Target, the ubiquitin-like-specific protease ESD4 isoform X1 of Lolium perenne (possibly a single domain): MAMQIFLPLNRGLHWYAAVIIPEERDIQILNSIPSMEPGDELQHTLEGIAAYLRMAEETLKEVSKSHKWPDYDVHLWNRTTIKNLPKQKDQSSCGLFVLLFIQYWTGKKLSKKNYTERCRHL

Starting nanobody (VHH): QVKLEESGGGLVQAGGSLRLSCAASGRTDSIYAMGWFRQTPGKERELVAAISIRYGSTHYADSVKGRFTISRDNAKSTVYLQMNSLKPEDTAVYYCAALWGGYRWDYWGPGTQVTVSS

Here is the predicted structure of the unmutated complex.
Amino acid sequence: MAMQIFLPLNRGLHWYAAVIIPEERDIQILNSIPSMEPGDELQHTLEGIAAYLRMAEETLKEVSKSHKWPDYDVHLWNRTTIKNLPKQKDQSSCGLFVLLFIQYWTGKKLSKKNYTERCRHL
Amino acid sequence: QVKLEESGGGLVQAGGSLRLSCAASGRTDSIYAMGWFRQTPGKERELVAAISIRYGSTHYADSVKGRFTISRDNAKSTVYLQMNSLKPEDTAVYYCAALWGGYRWDYWGPGTQVTVSS
Repeated sequence: MAMQIFLPLNRGLHWYAAVIIPEERDIQILNSIPSMEPGDELQHTLEGIAAYLRMAEETLKEVSKSHKWPDYDVHLWNRTTIKNLPKQKDQSSCGLFVLLFIQYWTGKKLSKKNYTERCRHL
Repeated sequence: QVKLEESGGGLVQAGGSLRLSCAASGRTDSIYAMGWFRQTPGKERELVAAISIRYGSTHYADSVKGRFTISRDNAKSTVYLQMNSLKPEDTAVYYCAALWGGYRWDYWGPGTQVTVSS
């Protein structure tokens, strides 16, 4: 399974998730309220991560000898807004949706088997 | 609220050079990065090169590394793509794009054709 790094992010009163996918040089956006789009907090966070990865480059090369990072320029990678996600109808559940995305996102879709099992505990 | 205009495309022989320019106008104060994408028929656009406006850091696709150079004007409203050692595989429509507002590549130029003949 390709490496995925989940970033829970906040714009004002709305939580969403960004997913860094190094194998594809892509940033996926998982957002339960599509009309409440990310702002500059996304870019600022990605710039900070890129700076951190550059500072830690030697250590990361030793740990990730399996070649999971093609480069560290995450702040310049493509962004893909993911469609066909469960949509939030209220303004207070966005944190729960982010947690569900973290638990069940496979890179292309939410896992229905795991999502059904998780709903039993909510 | 941002307009992007490319120039510099055309026909060039393999091994030759070409320089693309992209001028941005309008609300440019919210541009975080500018870049060049290219597209061949039947394929998705691919990122070729990008430059961060705040930091000047650059990124290149593996297929162009060492041959292409992205740079920007001191005025920060124009970016350039110097394309050296061109190959027929570089033939594509090249699009300038801007990462406006920090979220996604929102603004695109109309594209300029680059054709590399063997």

The target site comprised a helical stretch from Glu41 to Glu47, the loop leading into it, a second loop around Asp73 and Leu76, and strand residues including Ile29 and Arg79. The nanobody met it with all three CDRs and part of its framework. Residues are numbered sequentially along each chain, not by an antibody scheme. All structures and outcomes described here were computed, and none was measured in the laboratory. Each round altered the best design so far, called the parent, and was judged against it.

## Round 1: G102R

G102R, in CDR3, was predicted to bind far more weakly. The binder's Gly102 had made a backbone-to-backbone hydrogen bond with target Gln43, and the variant could not be placed reliably. So close an approach may have left little room for a long, cationic side chain.

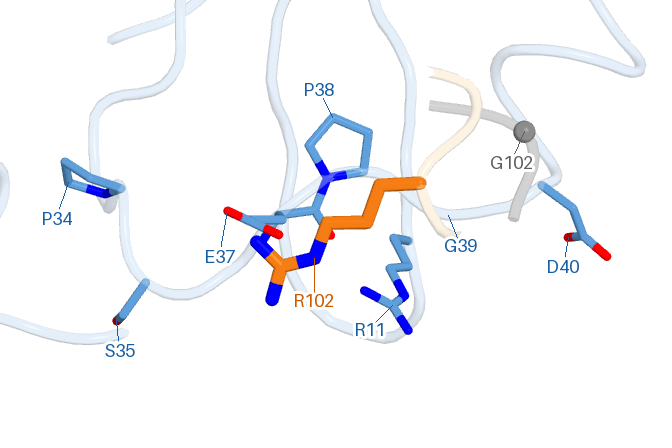
G102R overlaid on the parent's pose near target Arg11 and Pro34 to Asp40, with the old residue gray, the new orange and the target's blue. Only one of the repeated predictions is pictured each time, with dashes for its possible hydrogen bonds; the text counts only contacts that most of the models share.

## Round 2: R54I

With R54I in CDR2, the modelled interface deteriorated sharply. The binder's Arg54 had hydrogen-bonded to target His44 and formed a salt bridge with Glu47, whereas the variant had no dependable pose. A branched hydrocarbon probably suited this polar helix face poorly.

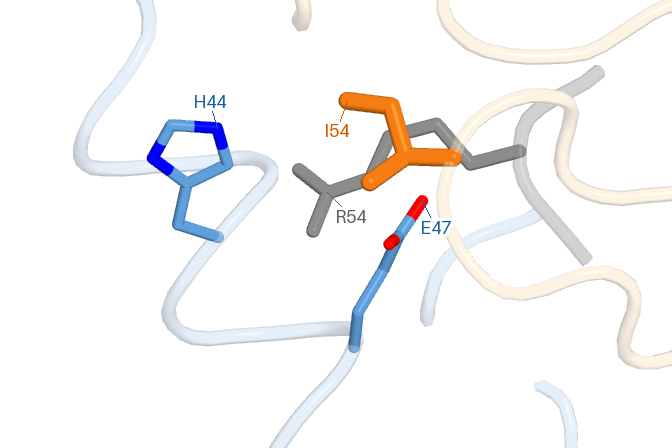
R54I beside target His44 and Glu47.

## Round 3: H59K

H59K was predicted to impair binding severely. In CDR2, His59 had packed against target Asp73 and Leu76 and hydrogen-bonded to the aspartate. Lysine might seem a natural partner for an acid, but no convincing complex emerged, suggesting that the compact ring mattered more than positive charge.

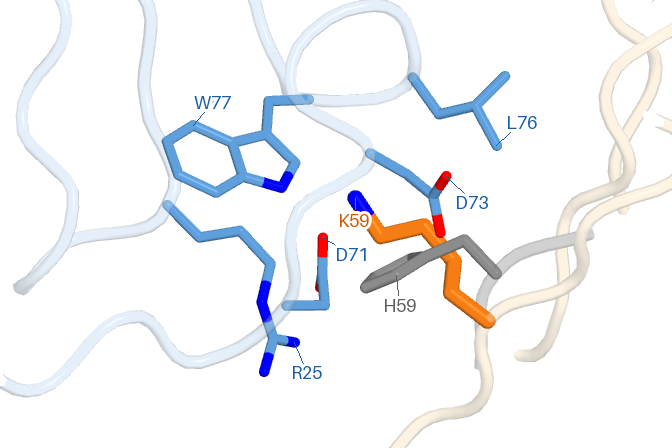
H59K with target Arg25, Asp71, Asp73, Leu76 and Trp77.

## Round 4: W105D

The CDR3 change W105D was predicted to diminish binding greatly. Trp105 had only grazed the target from Leu76 to Arg79, so its contacts hardly explained why the variant's placement became uncertain. A large aromatic ring may have supported the loop or covered that surface as a small acid could not.

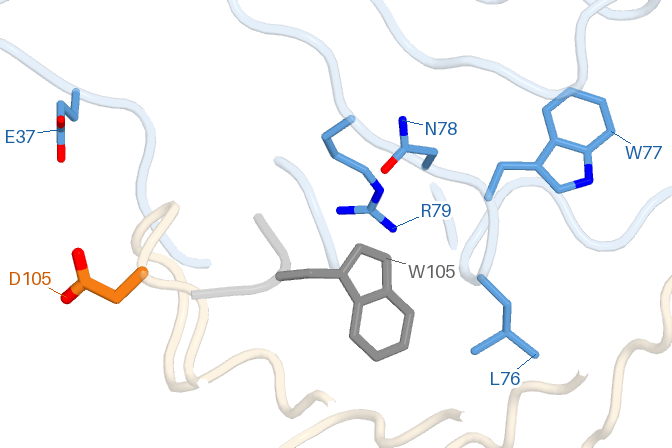
W105D superposed on the parent's pose, near target Glu37 and Leu76 to Arg79.

## Round 5: Y103W and R104G

Together, Y103W and R104G in CDR3 were predicted to improve binding. Trp103 kept the tyrosine's packing against target Ile29, Glu37 and Pro38, but not its hydrogen bond to Thr81 or its backbone bond to Arg79. Gly104 gave up the arginine's salt bridge with target Glu37 and merely brushed Arg79.

Elsewhere, the binder's Trp105 gained a hydrogen bond to the backbone of target Leu76. The binder also lost His59's packing on Leu76, Asp62's salt bridge with Arg25 and Gly101's backbone bond with Asp40. A broader ring next to a flexible glycine may have seated the loop better, but neither change could be credited alone. Both were carried forward.

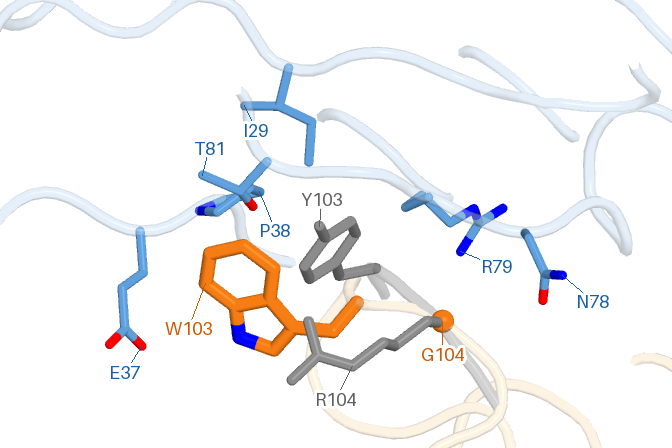
Y103W and R104G, with the old binder laid onto the new pose, among target Ile29, Glu37, Pro38, Asn78, Arg79 and Thr81.

## Round 6: G102E

G102E was predicted to bind more weakly. In this parent, Gly102 lay only loosely against target Ile29, Leu42 and Arg79. Glutamate added a salt bridge with target Arg11, hydrogen bonds to Tyr16 and the Gly39 backbone, a backbone bond to Arg79, and packing on Pro38 and Leu42. It also came close to target Glu41, and repulsion, along with the cost of burying a charge, may have outweighed those gains.

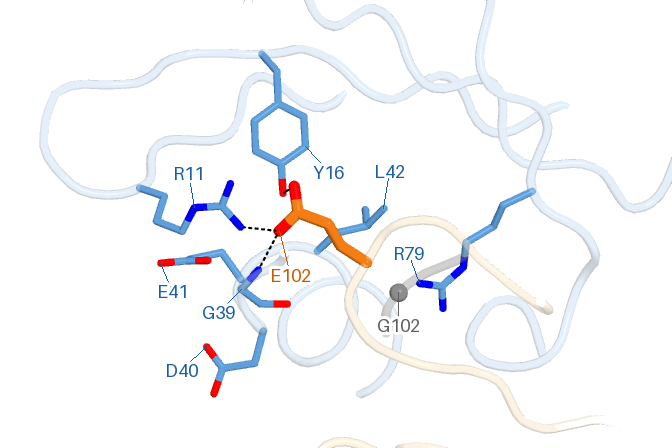
G102E among target Arg11, Tyr16, Gly39 to Leu42, and Arg79.

## Round 7: R54K and S57A

The CDR2 pair R54K and S57A was predicted to diminish binding. The binder's Arg54 had hydrogen-bonded to target His44, but lysine found no lasting partner. Ala57, lacking serine's hydroxyl, lost the hydrogen bond to target His75 and only skimmed the target's own Arg54. New contacts from the binder's His59 to Arg25 and Trp105 to Asn78 apparently did not compensate, though this round could not apportion the loss.

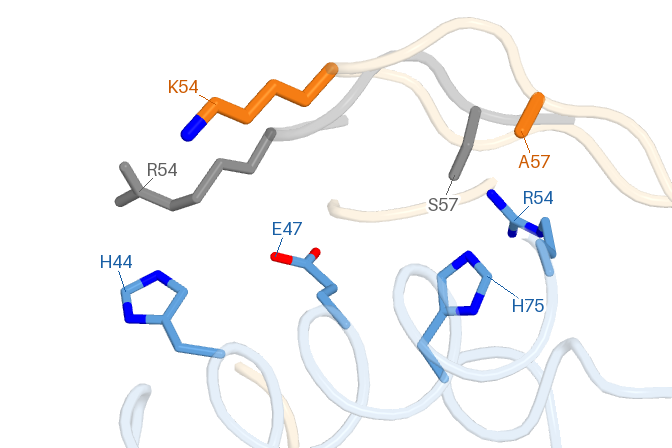
R54K and S57A with the target's His44, Glu47, Arg54 and His75.

## Round 8: H59R

The modelled interface deteriorated with H59R. The binder's His59 had packed on target Asp71 and Asp73 and hydrogen-bonded to the latter. Arginine formed a salt bridge with Asp71 but left Asp73 and pressed against the like-charged target Arg25, while the binder's Ala50 lost its packing on Leu76. As with lysine, a long cation seemed ill suited to this patch of mixed charge.

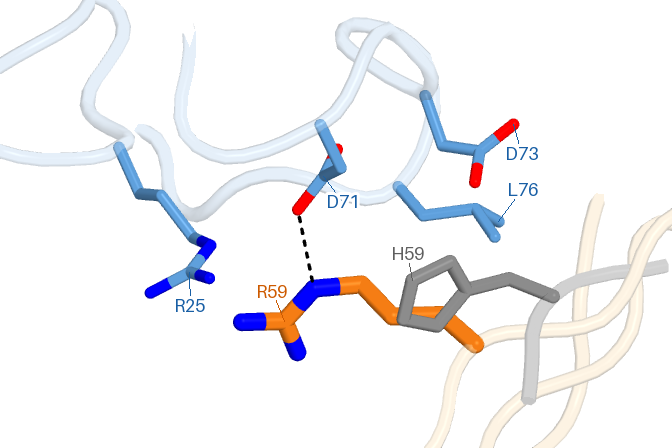
H59R near target Arg25, Asp71, Asp73 and Leu76.

## Round 9: S52Y

S52Y, in CDR2, was predicted to bind much more weakly. The small hydroxyl of Ser52 had hydrogen-bonded to target Glu47. Tyrosine carries its hydroxyl beyond a bulky ring and probably could not fit the same space, although no trustworthy pose was available to confirm this.

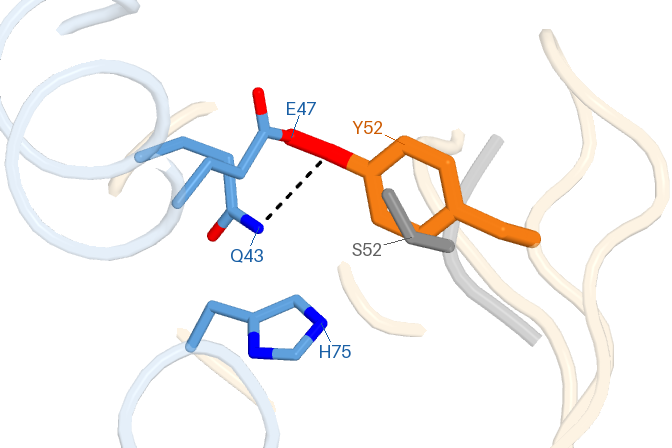
S52Y beside target Gln43, Glu47 and His75.

## Round 10: G102P

G102P was predicted to leave binding about the same. Proline replaced glycine's faint contacts with packing on target Pro38. The binder's Trp105 gained a backbone hydrogen bond to Asn78, while its Ala50 slipped off Leu76. The position thus seemed to accept a compact, neutral residue more readily than either charged one. The parent was retained.

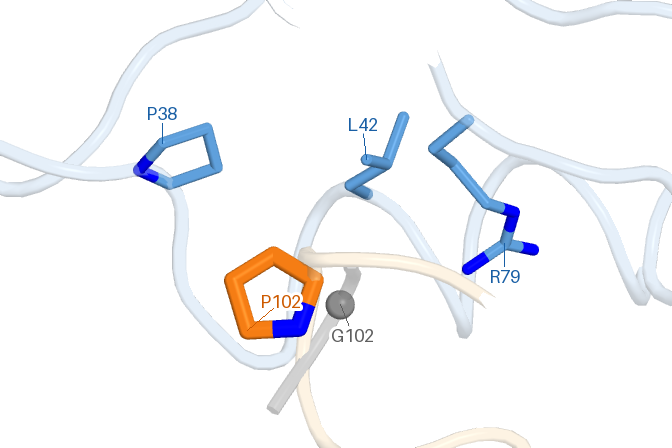
G102P with target Pro38, Leu42 and Arg79.

## Round 11: A33S and R54K

Combining A33S in CDR1 with R54K was predicted to impair binding heavily. The binder's Ala33 had made glancing contact with target Leu76, and its Arg54 had hydrogen-bonded to His44. The variant's position was unresolved. A hydroxyl near the leucine may have been unfavorable, but its effect was not isolated.

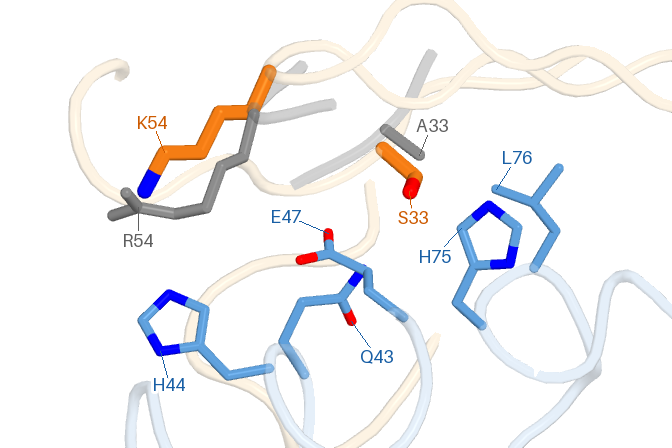
A33S and R54K with target Gln43, His44, Glu47, His75 and Leu76.

## Round 12: L99Q

The modelled interface deteriorated greatly with L99Q in CDR3. Leu99 had packed against target Leu76 and Arg79, and the glutamine variant gave no credible arrangement. A polar amide was plausibly a poor substitute for hydrocarbon in a sheltered spot.

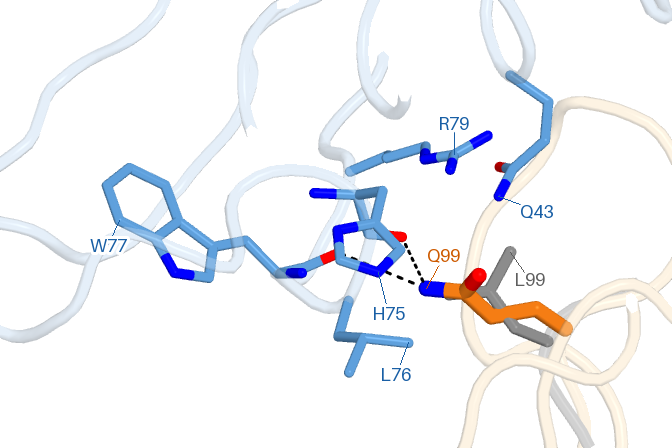
L99Q amid target Gln43, His75, Leu76, Trp77 and Arg79.

## Round 13: Y32D and S57K

Y32D in CDR1, paired with S57K, was predicted to bind far more weakly. The binder's Tyr32 had covered target Gly39, Asp40 and Gln43 and hydrogen-bonded to Asp40, while its Ser57 had bonded to His75. No reliable pose remained. Aspartate could have repelled Asp40, lysine could have crowded His75, or both.

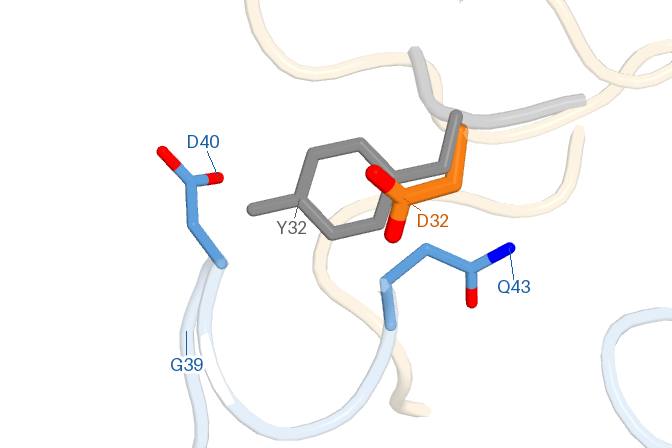
Y32D overlaid on the parent's pose beside target Gly39, Asp40 and Gln43.

## Round 14: W105H

W105H was predicted to diminish binding sharply. The binder's Trp105 had hydrogen-bonded to the backbone of target Leu76, and the variant could not be located with confidence. Histidine can also donate a hydrogen bond, but its smaller, more polar ring may have lacked the necessary reach or surface.

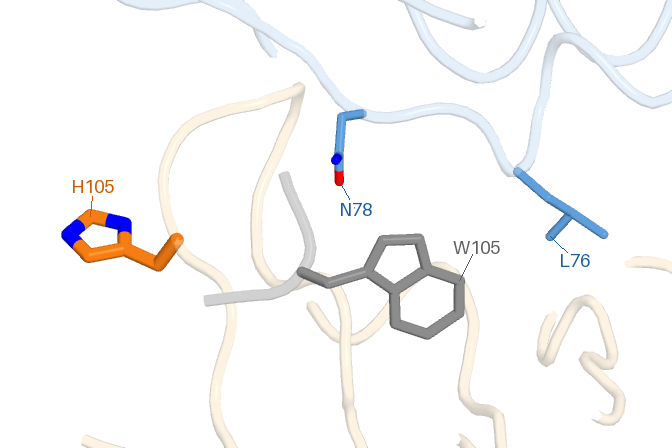
W105H superposed on the parent's pose near target Leu76 and Asn78.

## Round 15: W105Y

W105Y was predicted to boost binding. Tyrosine preserved the hydrogen bond to the backbone of target Leu76 and added packing on Leu76 and Asn78. Framework residues Phe37 and Leu47 of the binder now met target Asn78 and Trp77, respectively, and its His59 regained Leu76. A large ring slimmer than tryptophan seemed to let the surfaces close together. This variant became the parent.

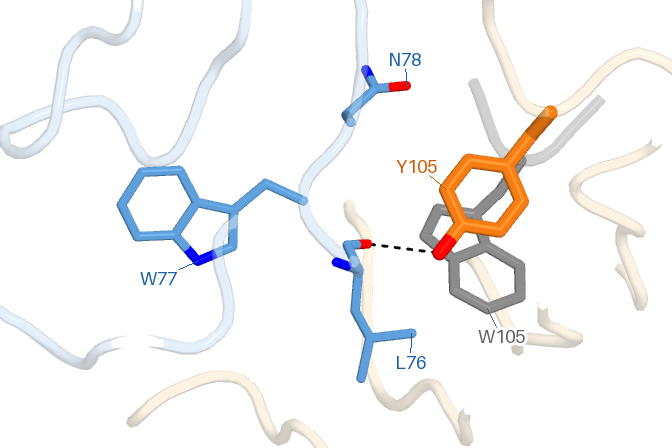
W105Y against target Leu76, Trp77 and Asn78.

## Round 16: R54K

On its own, R54K left predicted binding essentially unchanged, and it was not kept. The binder's Arg54 had formed a salt bridge with target Glu47; lysine held no steady contact, while the binder's His59 gained packing on Trp77. The bridge therefore appeared dispensable, and isoleucine's earlier penalty may have reflected its shape or nonpolar character. The result also cast suspicion on S57A and A33S in rounds 7 and 11, although those had a different parent.

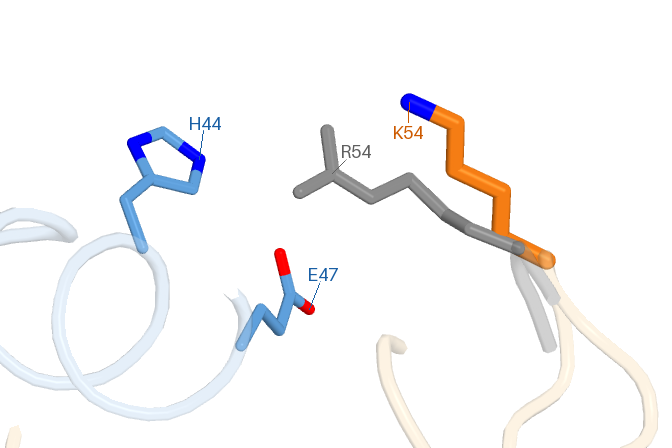
R54K beside target His44 and Glu47.

## Round 17: Y32H and L99W

Y32H with L99W was predicted to impair binding severely. The binder's Tyr32 had hydrogen-bonded to target Asp40 and packed on Asp40 and Gln43, and its Leu99 had rested on Arg79. The variant had no well-defined pose. Histidine may have fallen short of Asp40, or tryptophan may have overfilled its space; the two effects were inseparable.

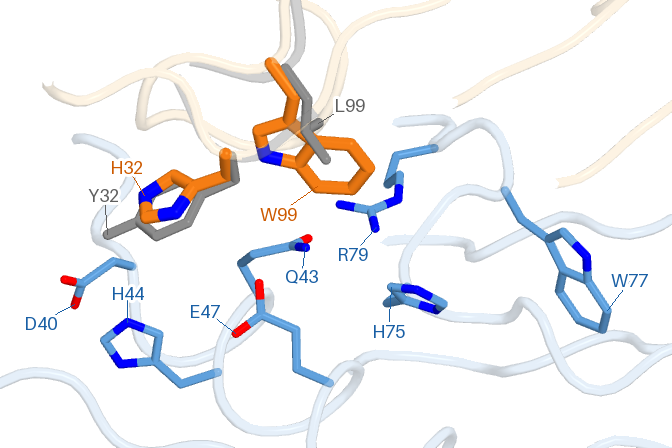
Y32H and L99W laid onto the parent's pose, with target Asp40, Gln43, His44, Glu47, His75, Trp77 and Arg79.

## Round 18: A33E and A50G

With A33E and A50G, the modelled interface deteriorated drastically. Both binder alanines had faced target Leu76, Ala33 lightly and Ala50, in CDR2, with firmer packing. The variant's placement was doubtful. Adding a charge beside the leucine and removing a methyl group from against it were both plausible causes.

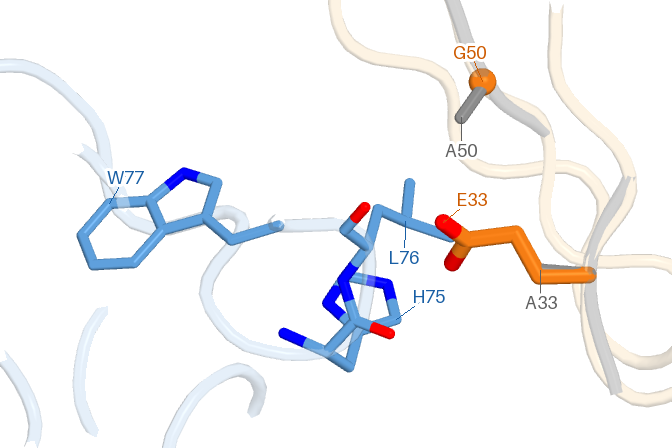
A33E and A50G near target His75, Leu76 and Trp77.

## Round 19: L99V

L99V was predicted to bind more tightly. Where leucine had packed on target Arg79, valine packed on Gln43. The binder's Trp103 also formed a backbone hydrogen bond to Arg79, and its His59 gained packing on Trp77. Valine, nonpolar unlike glutamine and far smaller than tryptophan, may have allowed CDR3 to settle closer. The change was kept.

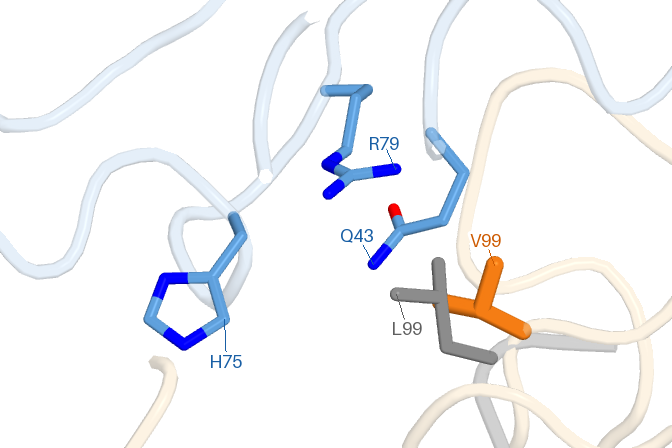
L99V with target Gln43, His75 and Arg79.

## The resulting design

The best design carried L99V, Y103W, R104G and W105Y, all in CDR3. It was predicted to bind far more tightly than the starting nanobody, although confidence in its modelled interface was only moderate.

Final sequence: QVKLEESGGGLVQAGGSLRLSCAASGRTDSIYAMGWFRQTPGKERELVAAISIRYGSTHYADSVKGRFTISRDNAKSTVYLQMNSLKPEDTAVYYCAAVWGGWGYDYWGPGTQVTVSS

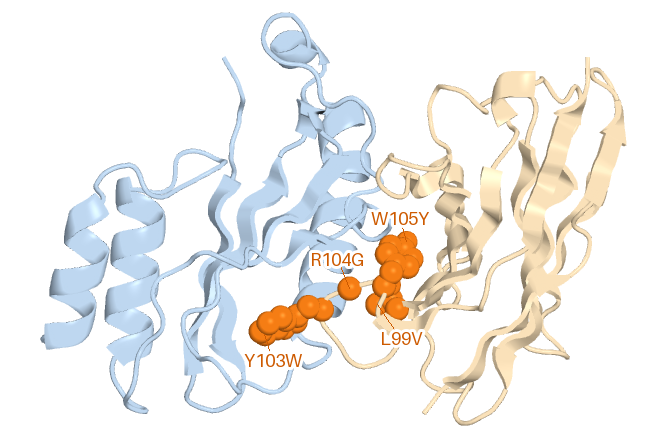
The whole final complex, with the target pale blue, the binder pale orange and side chains that differ from the start as orange spheres.

## What the target asked of a binder

The predictions favored two large aromatic residues in CDR3. The binder's Trp103, introduced together with Gly104, finally packed on target Tyr16, Ile29, Asn31, Met36, Pro38 and Leu42 and hydrogen-bonded to Tyr16, Glu41 and Arg79. Its Tyr105 covered target Leu76 and Asn78 while bonding to the Leu76 backbone. Nearby, binder position 99 was best served by a small hydrophobic side chain, and position 102 by glycine or proline.

Around this core, the predictions favored keeping the binder's Tyr32 against target Asp40, Gln43 and His44, its Ser57 at His75, and its alanines at 33 and 50 near Leu76, though these were only changed in pairs. They also favored histidine at binder position 59, facing target Asp73, a small residue such as serine at 52, and arginine or lysine at 54.

In the binder, the predictions argued against charged side chains at 102, long cations at 59, bulk at 52, isoleucine at 54, glutamine at 99 and smaller polar residues at 105. Overall, they favored closely fitting aromatic and small nonpolar groups over additional salt bridges.